The binder covers a largely acidic surface of a cyanobacterial DUF4279 domain-containing protein, where helices lined with glutamates meet a loop bearing several leucines. It is a 113-residue nanobody, numbered sequentially along the chain rather than by an antibody scheme. All structures and binding effects described here are computed, and none has been measured.

Target sequence: MDKINEIYAYFRLSGVDLDPDEITAKVGIEPTETWKTGDLIIRPKGRRVTRKFSLWKVKSKLDPLGELDPTEVLDLHVESVFEQLEPGWESLVKICRDYDALICGVVYVYTDMPAICLTKENIKKISELNAGIDIDVYARIKE

Starting binder: EVQLVESGGGVVQPGGSLRLSCVASRILSIFSIMAWYRQTPGNQRDWLATIASFNRQLYADSVKGRFTVSRDNAKNTVYLQMNSLRPEDTALYYCRDLNRGYWGQGTLVTVSS

This is the structural model for those sequences.
Amino acid sequence: MDKINEIYAYFRLSGVDLDPDEITAKVGIEPTETWKTGDLIIRPKGRRVTRKFSLWKVKSKLDPLGELDPTEVLDLHVESVFEQLEPGWESLVKICRDYDALICGVVYVYTDMPAICLTKENIKKISELNAGIDIDVYARIKE
Amino acid sequence: EVQLVESGGGVVQPGGSLRLSCVASRILSIFSIMAWYRQTPGNQRDWLATIASFNRQLYADSVKGRFTVSRDNAKNTVYLQMNSLRPEDTALYYCRDLNRGYWGQGTLVTVSS
Repeated sequence: MDKINEIYAYFRLSGVDLDPDEITAKVGIEPTETWKTGDLIIRPKGRRVTRKFSLWKVKSKLDPLGELDPTEVLDLHVESVFEQLEPGWESLVKICRDYDALICGVVYVYTDMPAICLTKENIKKISELNAGIDIDVYARIKE
Repeated sequence: EVQLVESGGGVVQPGGSLRLSCVASRILSIFSIMAWYRQTPGNQRDWLATIASFNRQLYADSVKGRFTVSRDNAKNTVYLQMNSLRPEDTALYYCRDLNRGYWGQGTLVTVSS
């Protein structure tokens, strides 16, 4: 019983000319993670690369408590993101027209495959943000 | 810092009903995600029910049809209506704010004759 499925979601804005501090000021929401075009990344073994675009990201905050915990449900993680974005929603809708907006889901499958579905209400909210959907599923495949 | 205060626990006979309340110290909205759990001694907390965005309700199989989760956001309160109670429902019942990760201190439910 060492592993359970790991599921999270996030909203991201990206763009070469996006200034994450300006986004934060305009929407009034603290992001989970940001970077700017040109930021230095030091990879393993000391390799140096730079960010090719700026990013403003808000990640879901649902902690898992086992396989029966509702935090395994991707749609609930998307709702966690929406809850965090709600105080700045009107500003964010306007800003999303200028940048690349995505709702992203990430699923690591260690046990049974979880349901991957979105309700009509959540689809409507994604559309309000002019956002795409990107879901990455990582199943344990030996090879 | 979100505080959650559960109430409504007590002693009830098998087949009886109780309604638990959980009052949050923060403003709840239609986007809030709140859940109920229970715990018996020596075991981890078991998930029972979640009320998610737009009042979507989710239930564990063990309580489906007997328990109902609801909320009144004007009162910052989440409810758990428990019907057809059984001795195995005896536990400490917790409310959890899934958006923030905070737990209440729990309210004890004892089902015995």

In the starting model, the binder's R26 and R100 form salt bridges with target E83, R56 with D75 and E79, and R96 with D63. Binder F31 lies against target F82, E83, E86 and K125, while framework residues reach the loop around target L65. Each round modifies the working design, the best so far, and is judged against it.

Round 1, I33V/F54W/R100L, is worth a look because it is predicted to impair binding severely. In the working design, binder I33 rests on target E79 and S80, F54 rests on E121, and R100 pairs with E83. The variant shortens the first, enlarges the second and removes the charge from the third. It cannot be placed reliably on the target, and the loss cannot be assigned to any one substitution.

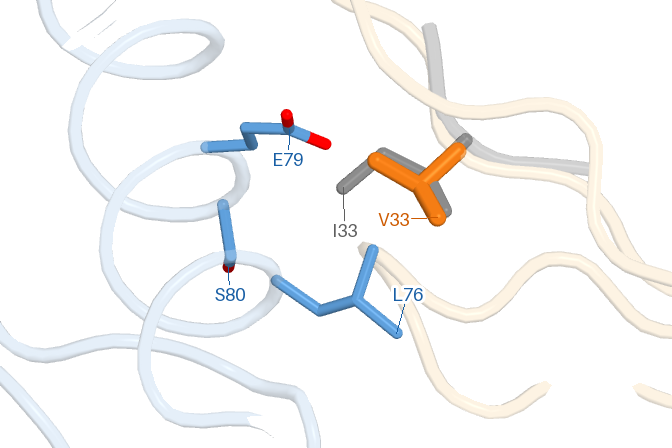
I33V beside target L76, E79 and S80, with the old side chain in gray, the new one in orange and target residues in blue. In every panel, a dashed line is a polar contact in that particular model; some don't hold up in repeat predictions, and the text doesn't count them.

In round 2, L98E is predicted to reduce affinity sharply relative to the working design. Binder L98, in CDR3, only grazes target K61, L62 and P70, yet the glutamate variant has no dependable binding mode. Added negative charge may be costly near an acidic surface in this version of the binder, but such light contacts do not explain so large an effect.

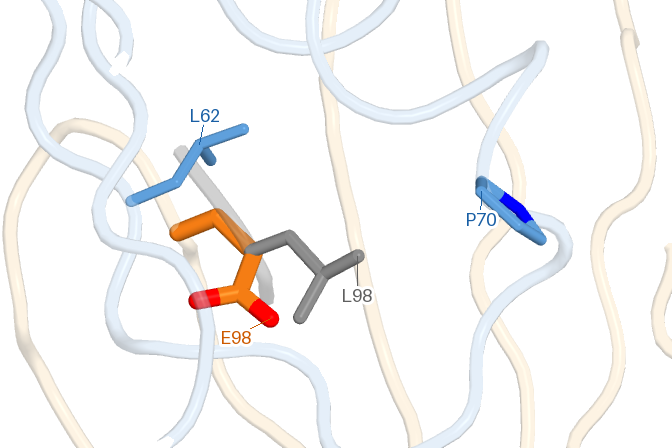
L98E with target L62 and P70.

Round 3 raises a flag on I33L/F54I/N99S: a large predicted affinity loss. The substitutions move the branch point of the side chain lying on target E79 and S80, remove the aromatic ring from E121, and shorten the CDR3 residue resting on E83. Charge is unchanged, so poorer shape matching is a reasonable guess, though the modelled complex is too uncertain to show where.

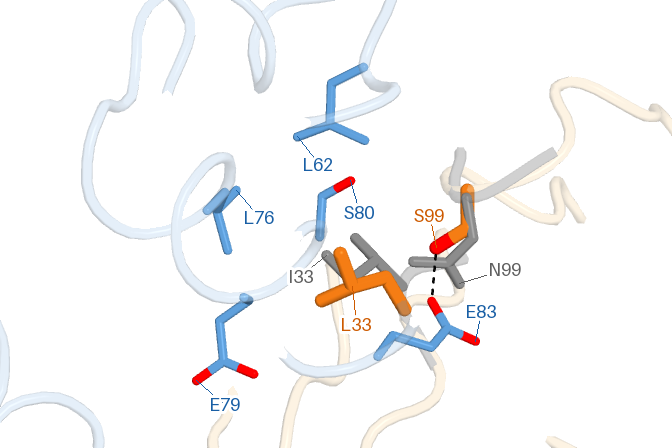
I33L and N99S among target L62, L76, E79, S80 and E83.

The L98M variant of round 4 loses affinity in the prediction, though less than L98E does. Methionine keeps the position hydrophobic while trading a branched side chain for a longer, more flexible one. Again no trustworthy placement emerges. Because methionine is neutral, charge alone cannot account for this position's sensitivity.

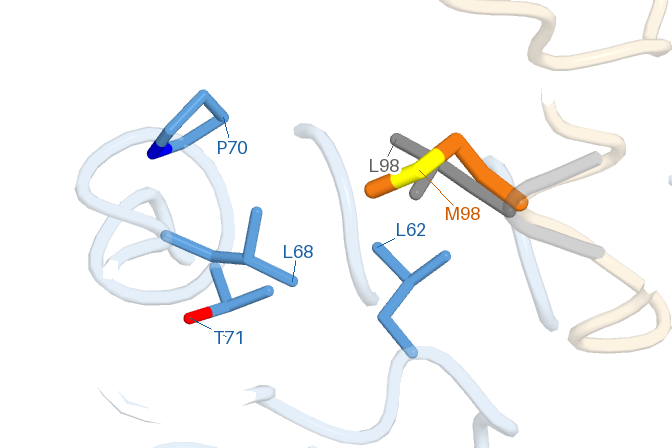
L98M near target L62, L68, P70 and T71.

Once N99D is made in round 5, the modelled interaction is badly undermined. Binder N99 sits directly against target E83, and aspartate keeps nearly the same shape while adding a negative charge. Repulsion between the carboxylates is the likely cause, although the variant's position on the target is unresolved.

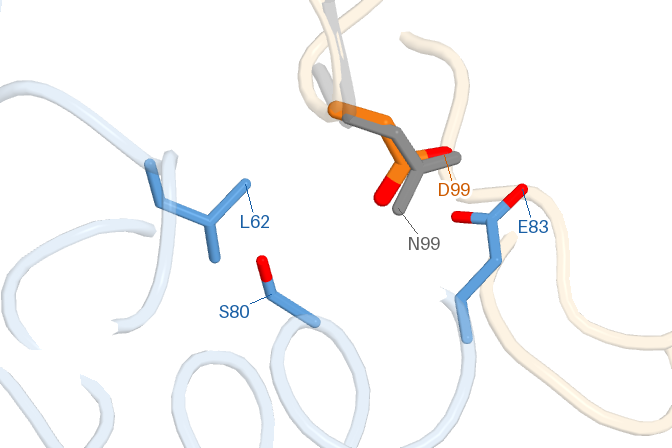
N99D with target L62, S80 and E83.

If round 6's I33Y/S53N is tested, it is expected to come out far behind the working design. Both binder positions meet target E79, with I33 lying against it and S53 hydrogen bonding to it through backbone and side chain. Both replacements are larger and could crowd the helix. The model offers no firm arrangement in which to check this.

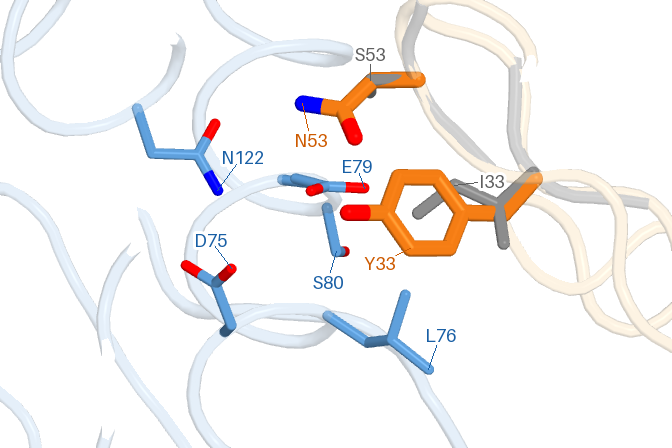
I33Y and S53N laid onto the earlier design's pose, with target D75, L76, E79, S80 and N122.

Round 7, A52I/F54R, merits a look for its steep predicted drop in binding. Binder A52 just brushes target L76 and E79, and isoleucine asks for much more room. Arginine at 54 could in principle pair with target E121, but it gives up the ring that lies there. No credible complex results, so an opposite charge nearby is not enough to carry this pair.

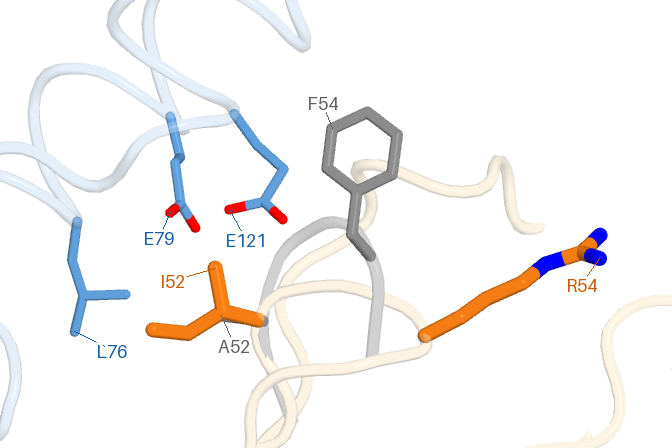
A52I and F54R superimposed on the earlier design's pose, with target L76, E79 and E121.

Compared with the working design, R96K in round 8 is predicted to reduce affinity. The binder arginine's salt bridge with target D63 gives way to a hydrogen bond from lysine to the D63 backbone, and binder I33 loses its contact with target S80. Since the charge is retained, the reach and broad head of arginine probably matter here. The starting binder remains the working design.

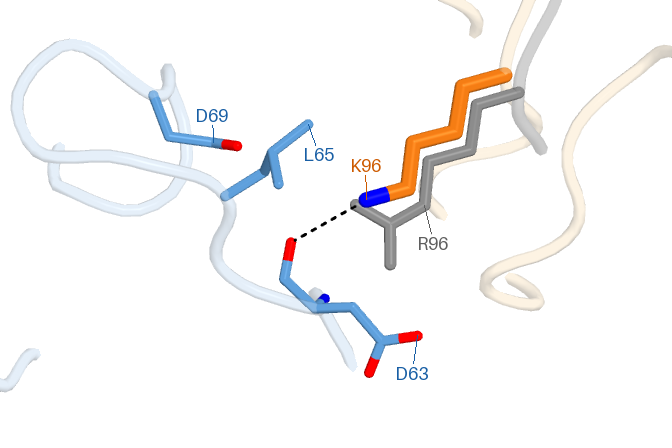
R96K with target D63, L65 and D69.

Round 9 raises a flag on S53G/F54Y/L98Q: a predicted affinity gain. Binder G53 gives up the serine's side-chain contacts but keeps the backbone hydrogen bond to target E79. Y54 still rests on target E121, and Q98 settles against L65.

The interface also shifts elsewhere. Binder S29 gains a hydrogen bond to target E86, L58 picks up L68, and W47 moves from P70 to L68. Binder R56 leaves target T119, and W103 leaves L65. This suggests a reseating of the binder, for which no single substitution can take credit. All three are carried into the new working design.

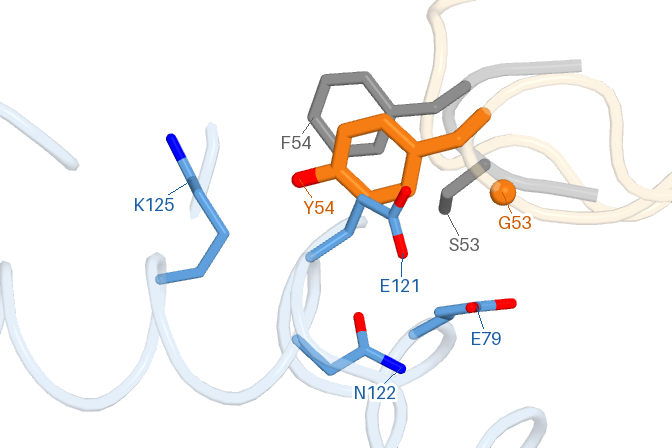
F54Y and S53G with target E79, E121, N122 and K125.

In round 10, the R26E/A52P/Y54D variant loses much of its predicted affinity and has no well-defined position on the target. R26E reverses the charge of a binder residue paired with target E83, and Y54D puts a carboxylate where a ring lay on E121. Proline at 52 also constrains the CDR2 backbone beside the hydrogen bond to E79. Repulsion is plausible, but these effects are not separated.

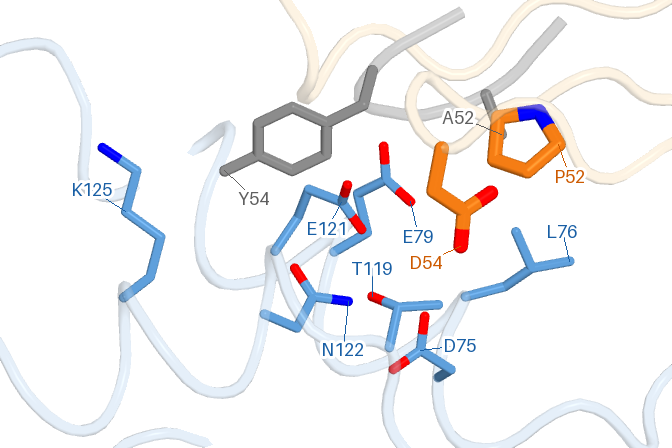
Y54D and A52P among target D75, L76, E79, T119, E121, N122 and K125.

Once F31Y/G53H/L58H is made in round 11, the computed interaction is greatly weakened. Binder F31 gains a hydroxyl in its site among target F82, E83, E86 and K125. Position 53 gains a ring beside E79, and a polar histidine replaces the leucine covering L68, E72 and L76. Crowding or lost hydrophobic contact could each contribute, but the binding geometry is too doubtful to tell.

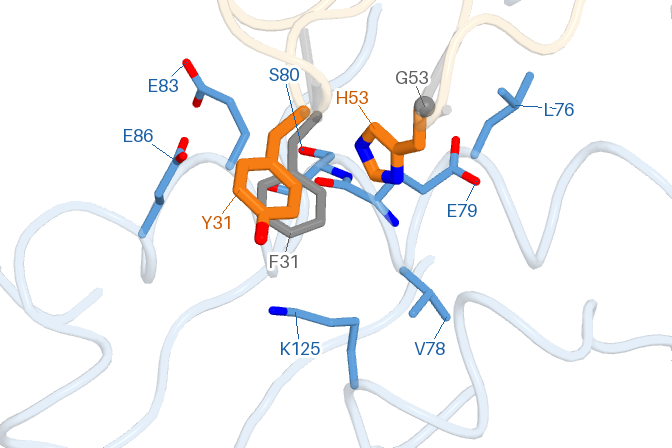
F31Y and G53H overlaid on the earlier design's pose, with target L76, V78, E79, S80, E83, E86 and K125.

If Y54F from round 12 is tested, it should come out ahead of the working design, according to the prediction. Without the hydroxyl, the binder's ring keeps its contact with target E121 and also lies against K125, perhaps because a nonpolar tip suits the aliphatic parts of those side chains. F54 is restored in the working design. This also implies that round 9's gain comes from S53G, L98Q or both, despite the tyrosine.

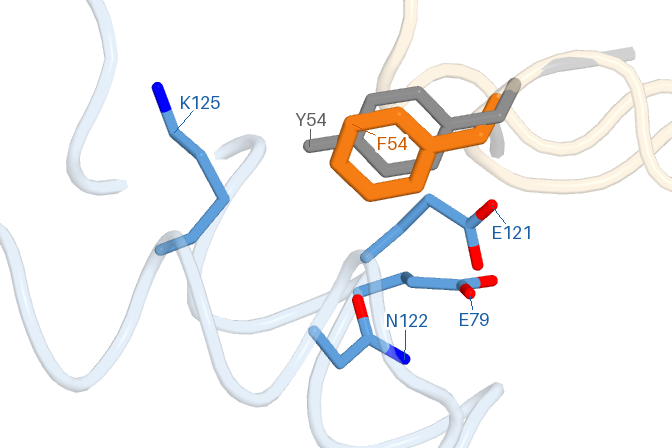
Y54F with target E79, E121, N122 and K125.

Round 13, Q98E/R100K, is worth a look because it is predicted to improve binding. Binder K100 maintains the salt bridge with target E83, while E98 eases off L65 and makes only glancing contact with K61, L62 and L65. A long-range attraction to K61 is possible, but the contacts do not explain the gain, and neither substitution is isolated. Glutamate at 98 is costly in round 2, so its effect appears to depend on the rest of the binder. Both substitutions join the working design.

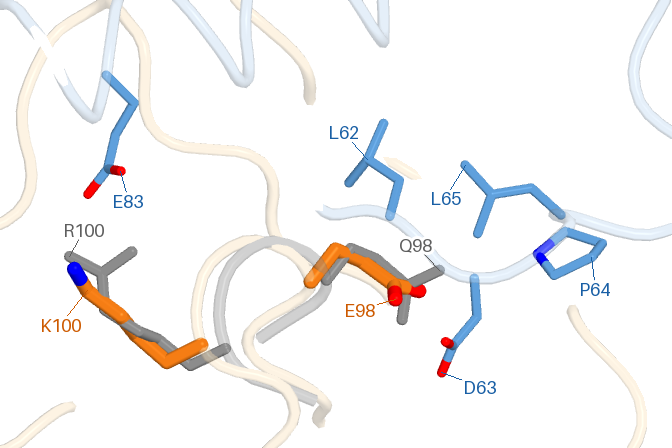
Q98E and R100K with target L62, D63, P64, L65 and E83.

In round 14, R56Q/N99Y/K100F is predicted to reduce affinity heavily against the working design. Binder R56, which now bridges target E72 and E79, loses its charge, as does K100 opposite E83. Tyrosine at 99 adds bulk next to that same glutamate. The model finds no convincing fit, consistent with this acidic surface needing positive partners, though crowding may contribute too.

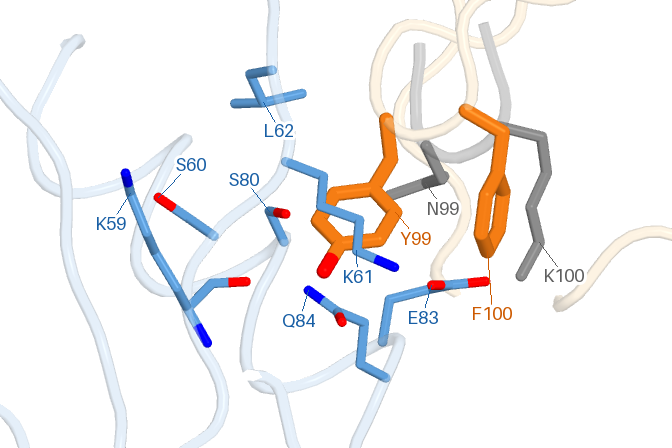
N99Y and K100F placed on the earlier design's pose, with target K59, S60, K61, L62, S80, E83 and Q84.

Round 15 raises a flag on E98V/N99T: a predicted affinity loss. Binder V98 lies against target L62 and L65, and T99 contacts S80 and hydrogen bonds to E83. Binder S32 also gains a hydrogen bond to E83, and I33 trades L62 for S80. However, the salt bridge from K100 to E83 disappears, and the new contacts may not make up for it. The working design is unchanged.

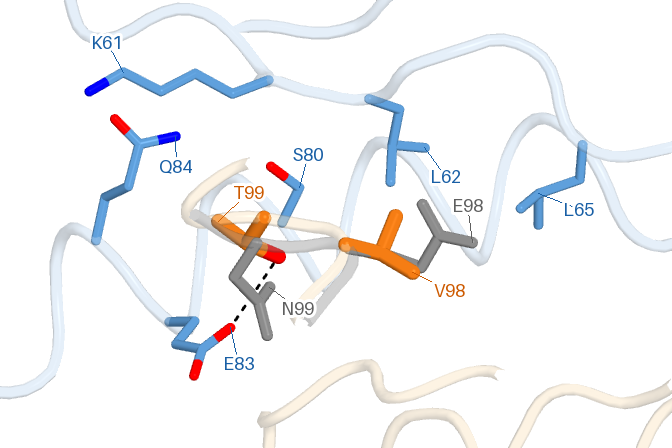
N99T and E98V with target K61, L62, L65, S80, E83 and Q84.

The best design overall is the one from round 13, which differs from the start by S53G/L98E/R100K. Its predicted binding is far better than that of the starting binder, and its interface is modelled with confidence.

Final binder: EVQLVESGGGVVQPGGSLRLSCVASRILSIFSIMAWYRQTPGNQRDWLATIAGFNRQLYADSVKGRFTVSRDNAKNTVYLQMNSLRPEDTALYYCRDENKGYWGQGTLVTVSS

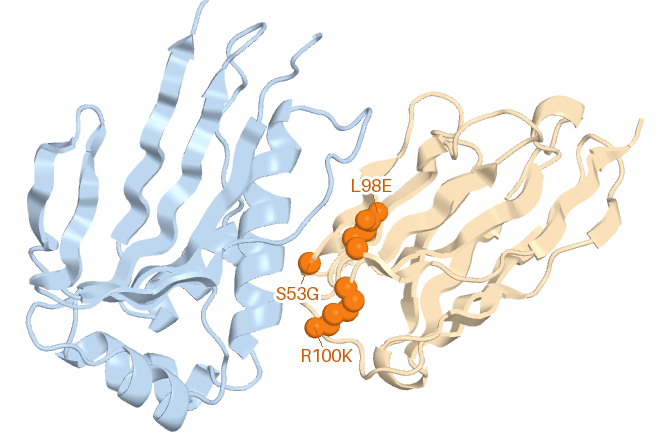
The whole final complex, with the target in pale blue, the binder in pale orange and side chains that differ from the start as orange spheres.

For this target, the predictions favor positive side chains facing the acids: binder R26 and K100 at target E83, R56 at E72 and E79, and arginine rather than lysine at 96 for D63. They favor hydrophobic contacts alongside these, with binder F31 by target F82, F54 rather than tyrosine on E121 and K125, and I33, W47 and L58 across L62, L68 and L76. Small, neutral residues complete the modelled fit: G53 bonds through its backbone to target E79, S29 bonds to E86, and N99 rests on E83. Position 98 is peripheral but sensitive, and needs checking in each new background.

The predictions argue most directly against an acid at binder position 99. They also discourage removing the positive charges, enlarging positions 52 and 53, or replacing I33, although that evidence comes only from combined substitutions.